Mutating a minibinder against a Flavobacterium T9SS type A sorting domain-containing protein

The binder covers a patch of strands and neighbouring loops on a T9SS type A sorting domain-containing protein from Flavobacterium, where greasy side chains lie among polar and charged ones. Structures and outcomes here are computed, not measured, so every verdict on binding is a prediction from a modelled interface.

The target, possibly one domain of the full protein: MSFDVQVAIALSPNPSNGELIKINSNLELDVIELYAVNGQLVQKIEQPTRVGEVYELKNLEKGFYLAKITTGAQSVIKKIIVQ

The starting binder, a helical protein of 90 residues: SEKELARALYEKLVKIARKVAEEAVKKGLSEDEVESRVLYVIKDILKDPNRRDVFTPEEYEAFLKDMEMVGRLMERIDEVVEEVVEELSQ

This is the structural model for those sequences.
């Protein structure tokens, strides 16, 4: 069942200038955790709100991030490039 | 040099990424699931500055402050996953 979660979550733009990254999904996301490459947790959003099928990440500084996105008992990791 | 130290860790992480990707493809994971698994392992390694089984402190410091090398790794992971999926799925 987890293979549908990977396809159902899309981030754009990536690379981004950091002002706004849209996470498109029809899934109810429980947690979005954003990590710097060294594993430091930069941001954690619990029970994120969405408008339509879009969740938003705003005002990220330049760098590389790993986003751990949790829905139900499943998690996926997506990379984010802000330049 | 610091560039050589950063490259040494880069090369080690690429080798680890390939091994993880191969194991994941053999378990039947989709390409996206394979990439997520590789990213998880890389994150787990880099969150611990004392992973002496993988890197020296000098390699770790040099790699993490070299934004070009870090960016190169991020791009290389996509390539490694795609290559492994192609090689083992045909």
């Amino acid at each position: 069942m987890s293979f549908d979660v990977q396809v159902a979550i899309a981030l754009s733009p990536n690379p981004s200038n950091g002002e706004l990254i849209k996470i498109n999904s029809n899934l109810e996301l429980d947690v979005i955790e954003l990590y710097a490459v060294n594993g430091q947790l930069v941001q954690k959003i619990e029970q994120p709100t969405r408008v339509g099928e879009v969740y938003e990440l705003k005002n990220l500084e330049k760098g590389f991030y790993l986003a751990k996105i949790t829905t139900g008992a499943q998690s996926v990791i997506k990379k984010i490039i802000v330049q | 040099s610091e560039k050589e130290l950063a490259r040494a860790l880069y090369e080690k992480l690429v080798k680890i990424a390939r091994k993880v990707a191969e194991e994941a493809v053999k378990k039947g994971l989709s390409e996206d699931e394979v990439e997520s698994r590789v990213l998880y392992v890389i994150k787990d390694i880099l969150k611990d500055p004392n992973r002496r089984d993988v890197f020296t402190p000098e390699e770790y410091e040099a790699f993490l402050k070299d934004m070009e090398m870090v960016g190169r790794l991020m791009e290389r992971i996509d390539e490694v996953v795609e290559e492994v999926v192609e090689e083992l799925s045909q």

Each mutant is made from the running best and compared with it. Mutations are always in the binder.

Mutant 1. What do Leu39Pro in helix 2 and Gly71Asp and Asp78Ala in helix 4 do together? Result: The mutant ranks far lower, with no reliable placement on the target. Leu39 had packed against target Leu66, Ile77, Lys78 and Lys79, Gly71 grazed target Phe64, and Asp78 formed a salt bridge with target Lys79. Proline disrupts helices, aspartate suits an aromatic neighbour poorly and alanine cannot pair with lysine, so any of the three could be responsible.

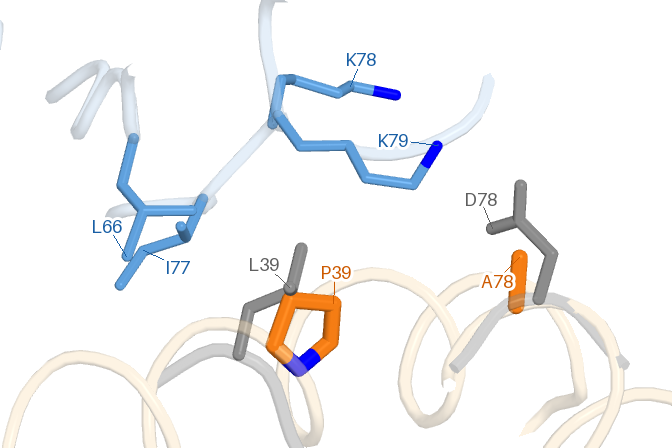
Leu39Pro and Asp78Ala, laid onto the earlier pose by target Leu66, Ile77, Lys78 and Lys79, with old side chains gray, new ones orange and target residues blue. In every panel, a dashed line is a polar contact in that particular model; the text counts only contacts that most of the models share.

Mutant 2. How does Glu33Gln, in helix 2, fare? Result: It ranks higher and becomes the running best. Glu33 brushed target Gln6, whereas Gln33 has no lasting contact. Binder Asp32 also stops packing on that glutamine, and Ser36 loses its hydrogen bond to it. Removing a negative charge may help, but the contacts do not explain the gain.

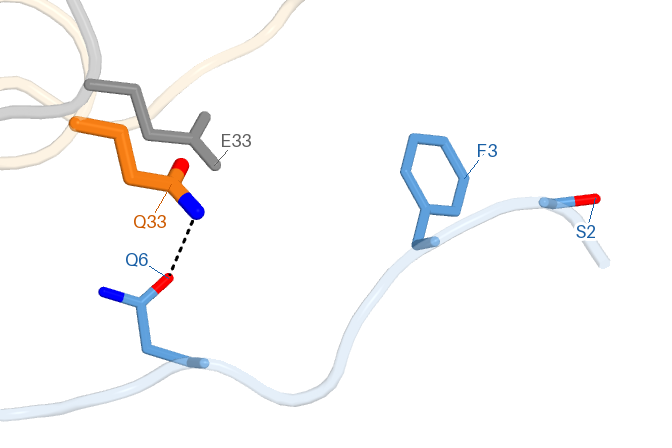
Glu33Gln with target Ser2, Phe3 and Gln6.

Mutant 3. What follows from Lys47Arg, in helix 2? Result: The mutant scores below the running best. Lysine lightly touched target Asn38 and Gly39, and arginine packs on Gly39. The charge is unchanged, so the broader tip may fit this loop less well.

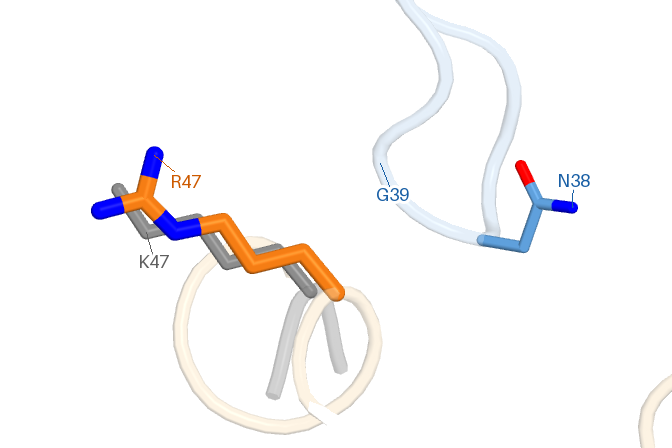
Lys47Arg beside target Asn38 and Gly39.

Mutant 4. Where do Lys47Pro, Leu64Ile in helix 3 and Val70Ala in helix 4 leave the design? Result: It ranks far lower. Pro47 presses on target Gly39, and Ile64 keeps leucine's contact with target Asn38. Valine had packed on target Val37 and Phe64, but the smaller alanine only grazes Phe64. Elsewhere, binder Glu35 gains a salt bridge to target Lys79, while Leu39 leaves target Lys78. Lost hydrophobic packing and a proline in a helix are both plausible costs.

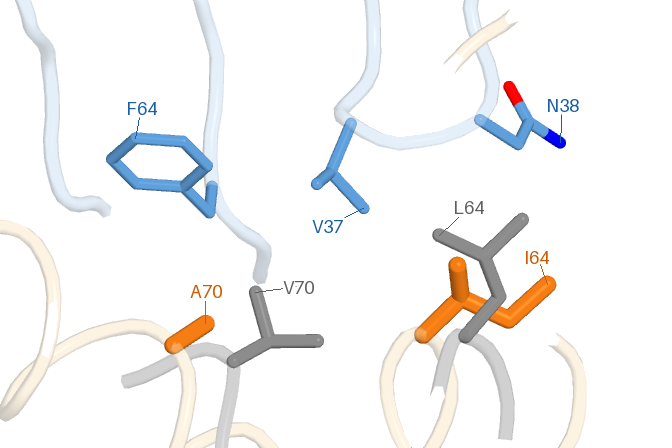
Val70Ala and Leu64Ile with target Val37, Asn38 and Phe64.

Mutant 5. How do Gln33Arg, Glu35Asp and Lys43Trp, all in helix 2, compare? Result: Together they score below the running best. Arg33 gains a salt bridge to target Asp4, and the shorter Asp35 no longer brushes target Lys79. Trp43 keeps lysine's packing on target Tyr35 and Leu66 and adds Val37 and Ile77. However, binder Leu39 leaves target Ile77 and Lys78, and Leu64 leaves target Asn38. The new contacts may come at the expense of better ones.

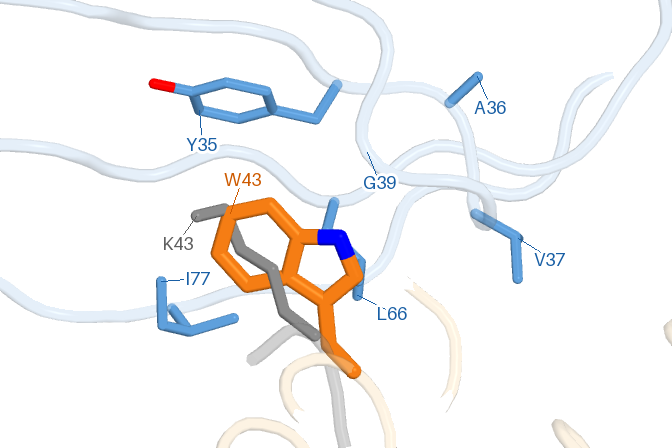
Lys43Trp among target Tyr35, Val37, Leu66 and Ile77.

Mutant 6. What happens with Ser30Gln, in a loop, plus Glu35Tyr and Leu39Glu? Result: The mutant ranks far lower and has no dependable pose. Ser30 and Glu35 had only brushed target Gln6 and Lys79, respectively, while Leu39 packed on target Ile77, Lys78 and Lys79. Losing that leucine is the likeliest cause, as in mutant 1, though neither mutant isolates it.

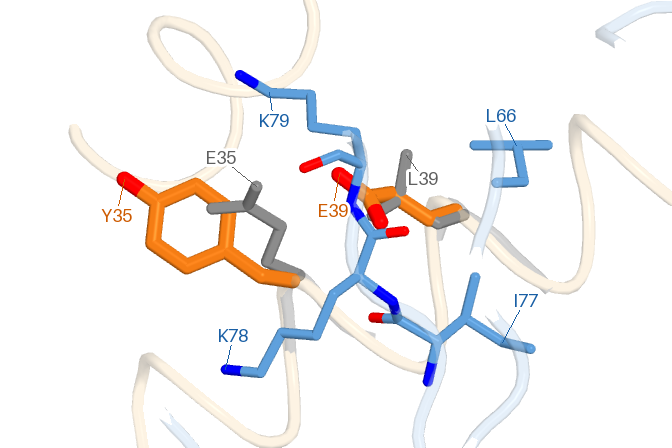
Leu39Glu and Glu35Tyr, laid onto the earlier pose by target Leu66, Ile77, Lys78 and Lys79.

Mutant 7. What is the effect of Lys43Arg, Leu46Phe, Lys47Glu and Leu64Gln? Result: This combination scores far below the running best. Arg43 adds target Ile77 to its packing on Tyr35 and Leu66. Phe46 and Gln64 stay on target Val37 and Asn38, respectively, while Glu47 loses lysine's light touch on the loop. These modest shifts leave the drop unexplained, although the charge reversal at 47 or the polarity at 64 may matter.

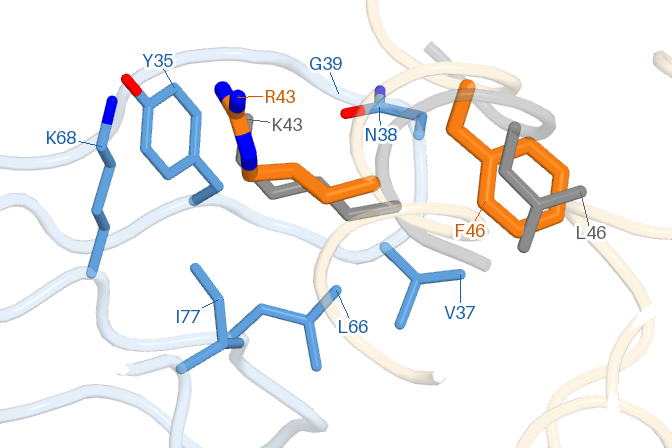
Lys43Arg and Leu46Phe with target Tyr35, Val37, Leu66 and Ile77.

Mutant 8. What comes of Tyr40Ala and Lys43His in helix 2, with Tyr60Arg in helix 3? Result: The mutant ranks higher, and all three mutations carry forward. Ala40 gives up most of tyrosine's packing on target Ile77. His43 keeps target Tyr35 and Leu66, adds Val37 and Gly39, and hydrogen bonds to the backbone of target Ala36. Arg60, like tyrosine, just grazes target Asn38. A compact ring that can both pack and hydrogen bond may suit this spot, but the credit cannot be divided.

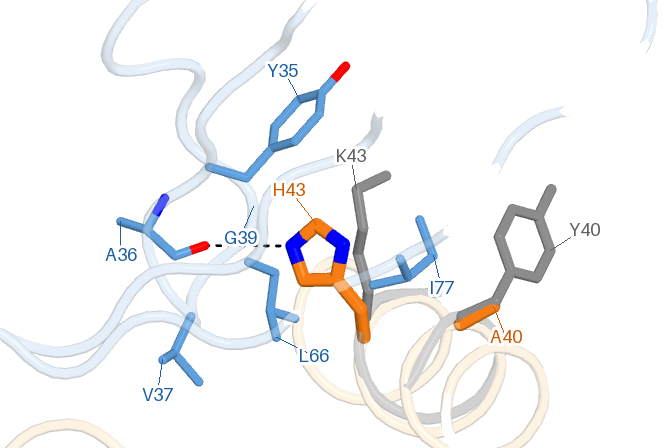
Lys43His and Tyr40Ala with target Tyr35, Ala36, Val37, Leu66 and Ile77.

Mutant 9. How does the design respond to Lys15Ala in helix 1, Ser30Asn, and Met67Arg and Val70Ile in helix 4? Result: It scores above the running best and replaces it. Positions 15 and 30 make no stable target contact before or after. Met67 packed on target Phe64, whereas Arg67 skims target Lys62, Gly63 and Phe64. Ile70 keeps valine's contacts with target Val37 and Phe64, and binder His43 stops packing on target Gly39. Isoleucine's extra carbon may fill the hydrophobic patch better, though it is not tested alone.

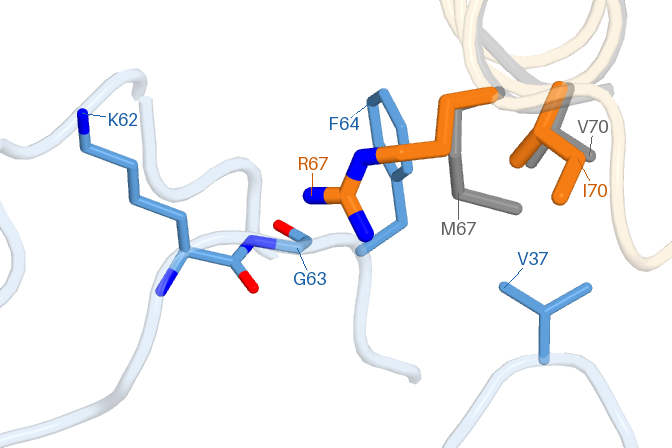
Val70Ile and Met67Arg with target Val37, Lys62, Gly63 and Phe64.

Mutant 10. What about Glu2Pro in helix 1, with Val41Ala, His43Phe and Asp44Glu in helix 2? Result: The mutant ranks about level and is not kept. Only position 43 holds contact with the target, where phenylalanine retains Tyr35 and Leu66 and adds Gly39. Its side chain cannot hydrogen bond, which suggests that packing by a modest ring is enough.

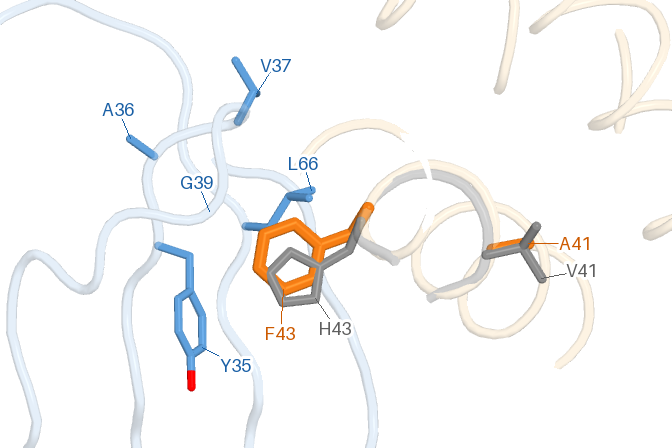
His43Phe and Val41Ala with target Tyr35, Gly39 and Leu66.

Mutant 11. What does Leu5Asp, in helix 1, do? Result: It scores about the same, so leucine stays. Neither residue engages the target, which probably explains why so sharp a chemical change is tolerated.

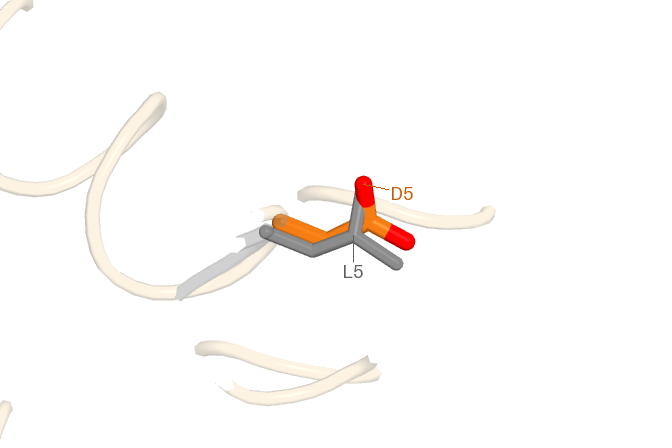
Leu5Asp, with no target residue close enough to draw.

Mutant 12. How do Asp32Tyr and Ser36Thr in helix 2 fare alongside Leu64Gln and Asp78Pro? Result: The mutant ranks far lower, and its position on the target is uncertain. Previously, Asp32 brushed target Lys78, Ser36 hydrogen bonded to the backbone of target Ile77, Leu64 packed on target Val37 and Asn38, and Asp78 paired with target Lys79. Proline removes that charge and may bend helix 4, while glutamine makes a greasy contact polar. No single cause is established.

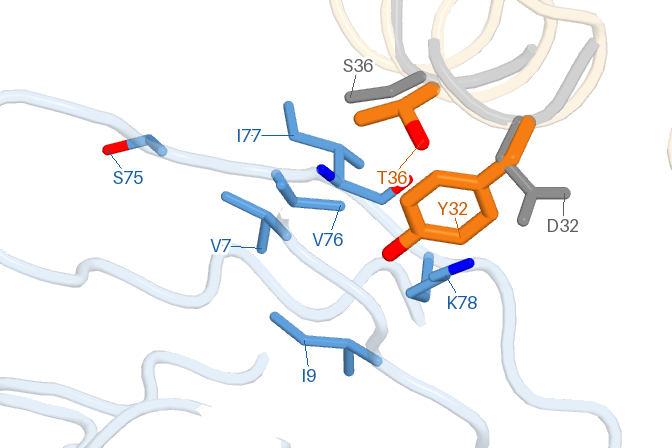
Ser36Thr and Asp32Tyr, laid onto the earlier pose by target Ser75, Val76, Ile77 and Lys78.

Mutant 13. Where does Lys47His rank? Result: It ranks lower than the running best. Like arginine earlier, histidine packs on target Gly39, where lysine only brushed Asn38 and Gly39. Lysine's slim, flexible, positive side chain may suit this spot best, since every mutant replacing it ranks lower.

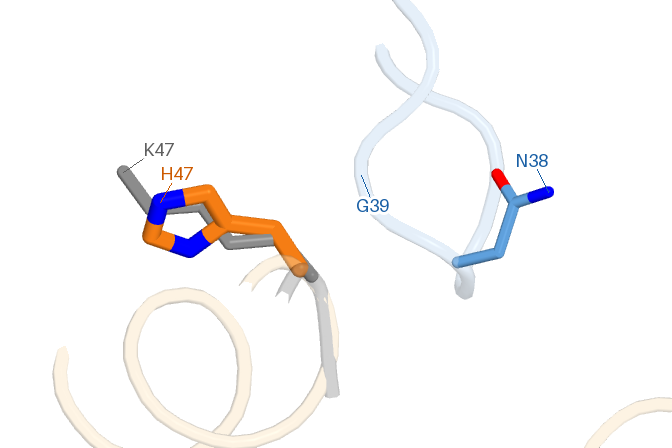
Lys47His beside target Asn38 and Gly39.

Mutant 14. Does Lys3Arg, in helix 1, change the ranking? Result: The mutant scores on a par with the running best, which stands. The charge is preserved, and neither side chain has a lasting target contact.

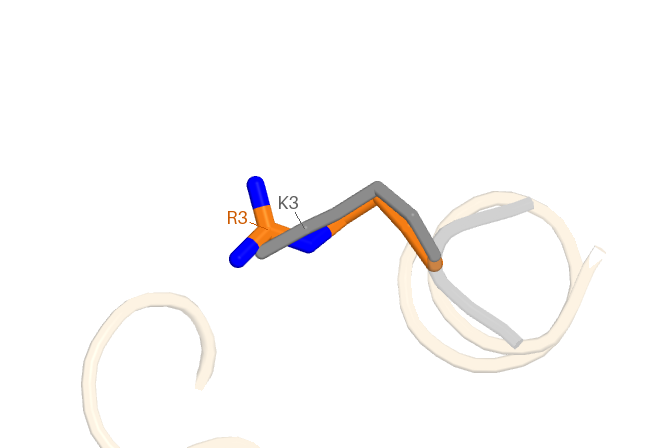
Lys3Arg, with no target residue near enough to show.

Mutant 15. What follows from Ile77Val, in the binder's helix 4? Result: The ranking is essentially unchanged, and isoleucine stays. Although next to binder Asp78, this position makes no stable target contact, so losing a carbon seems to cost little.

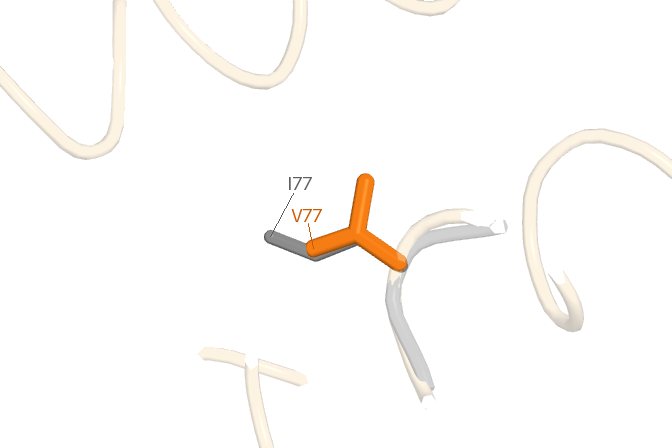
Binder Ile77Val, with no target residue in drawing range.

Mutant 16. How do Ala40Val, Leu64Met and Met74Leu in helix 4 perform together? Result: They score far below the running best. Val40 packs on target Ile77, which alanine only grazed. Met64 keeps target Val37 and Asn38, and Leu74 keeps target Phe64 and Lys79. Binder Glu35 gains a salt bridge to target Lys79, and His43 regains target Ala36 and Val37. Meanwhile, Leu39 leaves target Lys79, Ile70 leaves target Val37, and Arg60 loses a hydrogen bond it had acquired to the backbone of target Asn38. Even these conservative swaps apparently unsettle the fit.

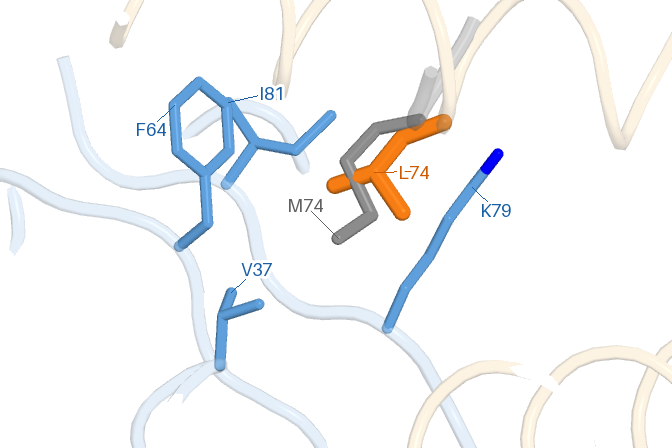
Met74Leu with target Val37, Phe64, Lys79 and Ile81.

Mutant 17. What is the effect of Glu58Lys, in helix 3? Result: It ranks about even and is not adopted. Neither residue holds a target contact, and the charge reversal appears to matter little.

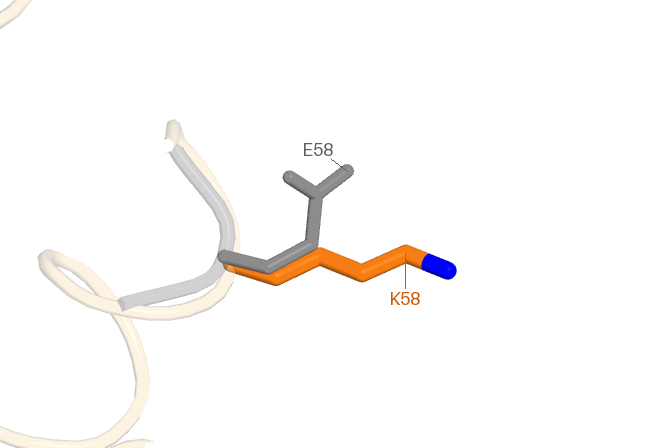
Glu58Lys, with no target residue close enough to draw.

The best design overall is mutant 9, which ranks far higher than the start and has a confidently predicted interface. It carries Lys15Ala, Ser30Asn, Glu33Gln, Tyr40Ala, Lys43His, Tyr60Arg, Met67Arg and Val70Ile.

Its sequence: SEKELARALYEKLVAIARKVAEEAVKKGLNEDQVESRVLAVIHDILKDPNRRDVFTPEEREAFLKDREMIGRLMERIDEVVEEVVEELSQ

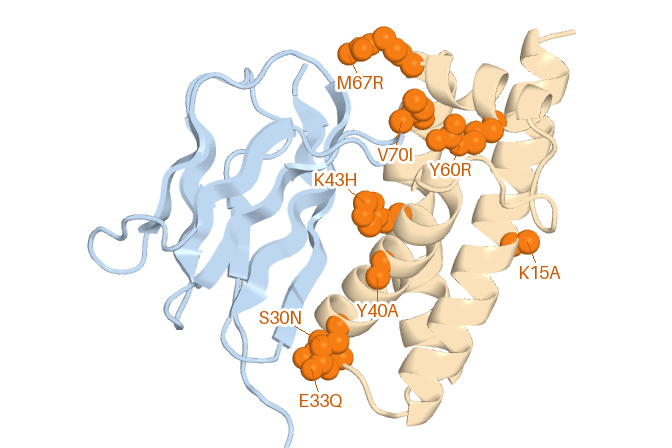
The whole final complex, with the target pale blue, the binder pale orange and side chains that differ from the start as orange spheres.

The predictions favor a binder with closely fitted hydrophobic side chains: Leu39 on target Ile77, Lys78 and Lys79, Leu64 on target Val37 and Asn38, Ile70 on target Val37 and Phe64, and Met74 on target Phe64 and Lys79. Binder position 43 suits a modest ring, histidine or phenylalanine, against target Tyr35 and Leu66. Polar partners complete the modelled interface, with Ser36 and Arg60 hydrogen bonding to the backbones of target Ile77 and Asn38, respectively, and Asp78 pairing with target Lys79.

The predictions also favor keeping binder Lys47, glutamine over glutamate at 33, and perhaps a small residue at 40. They argue against proline within the contacting helices, charge at 39, glutamine at 64, alanine at 70 and tryptophan at 43, though these warnings all come from combined mutations. Added contacts alone do not ensure better predicted binding.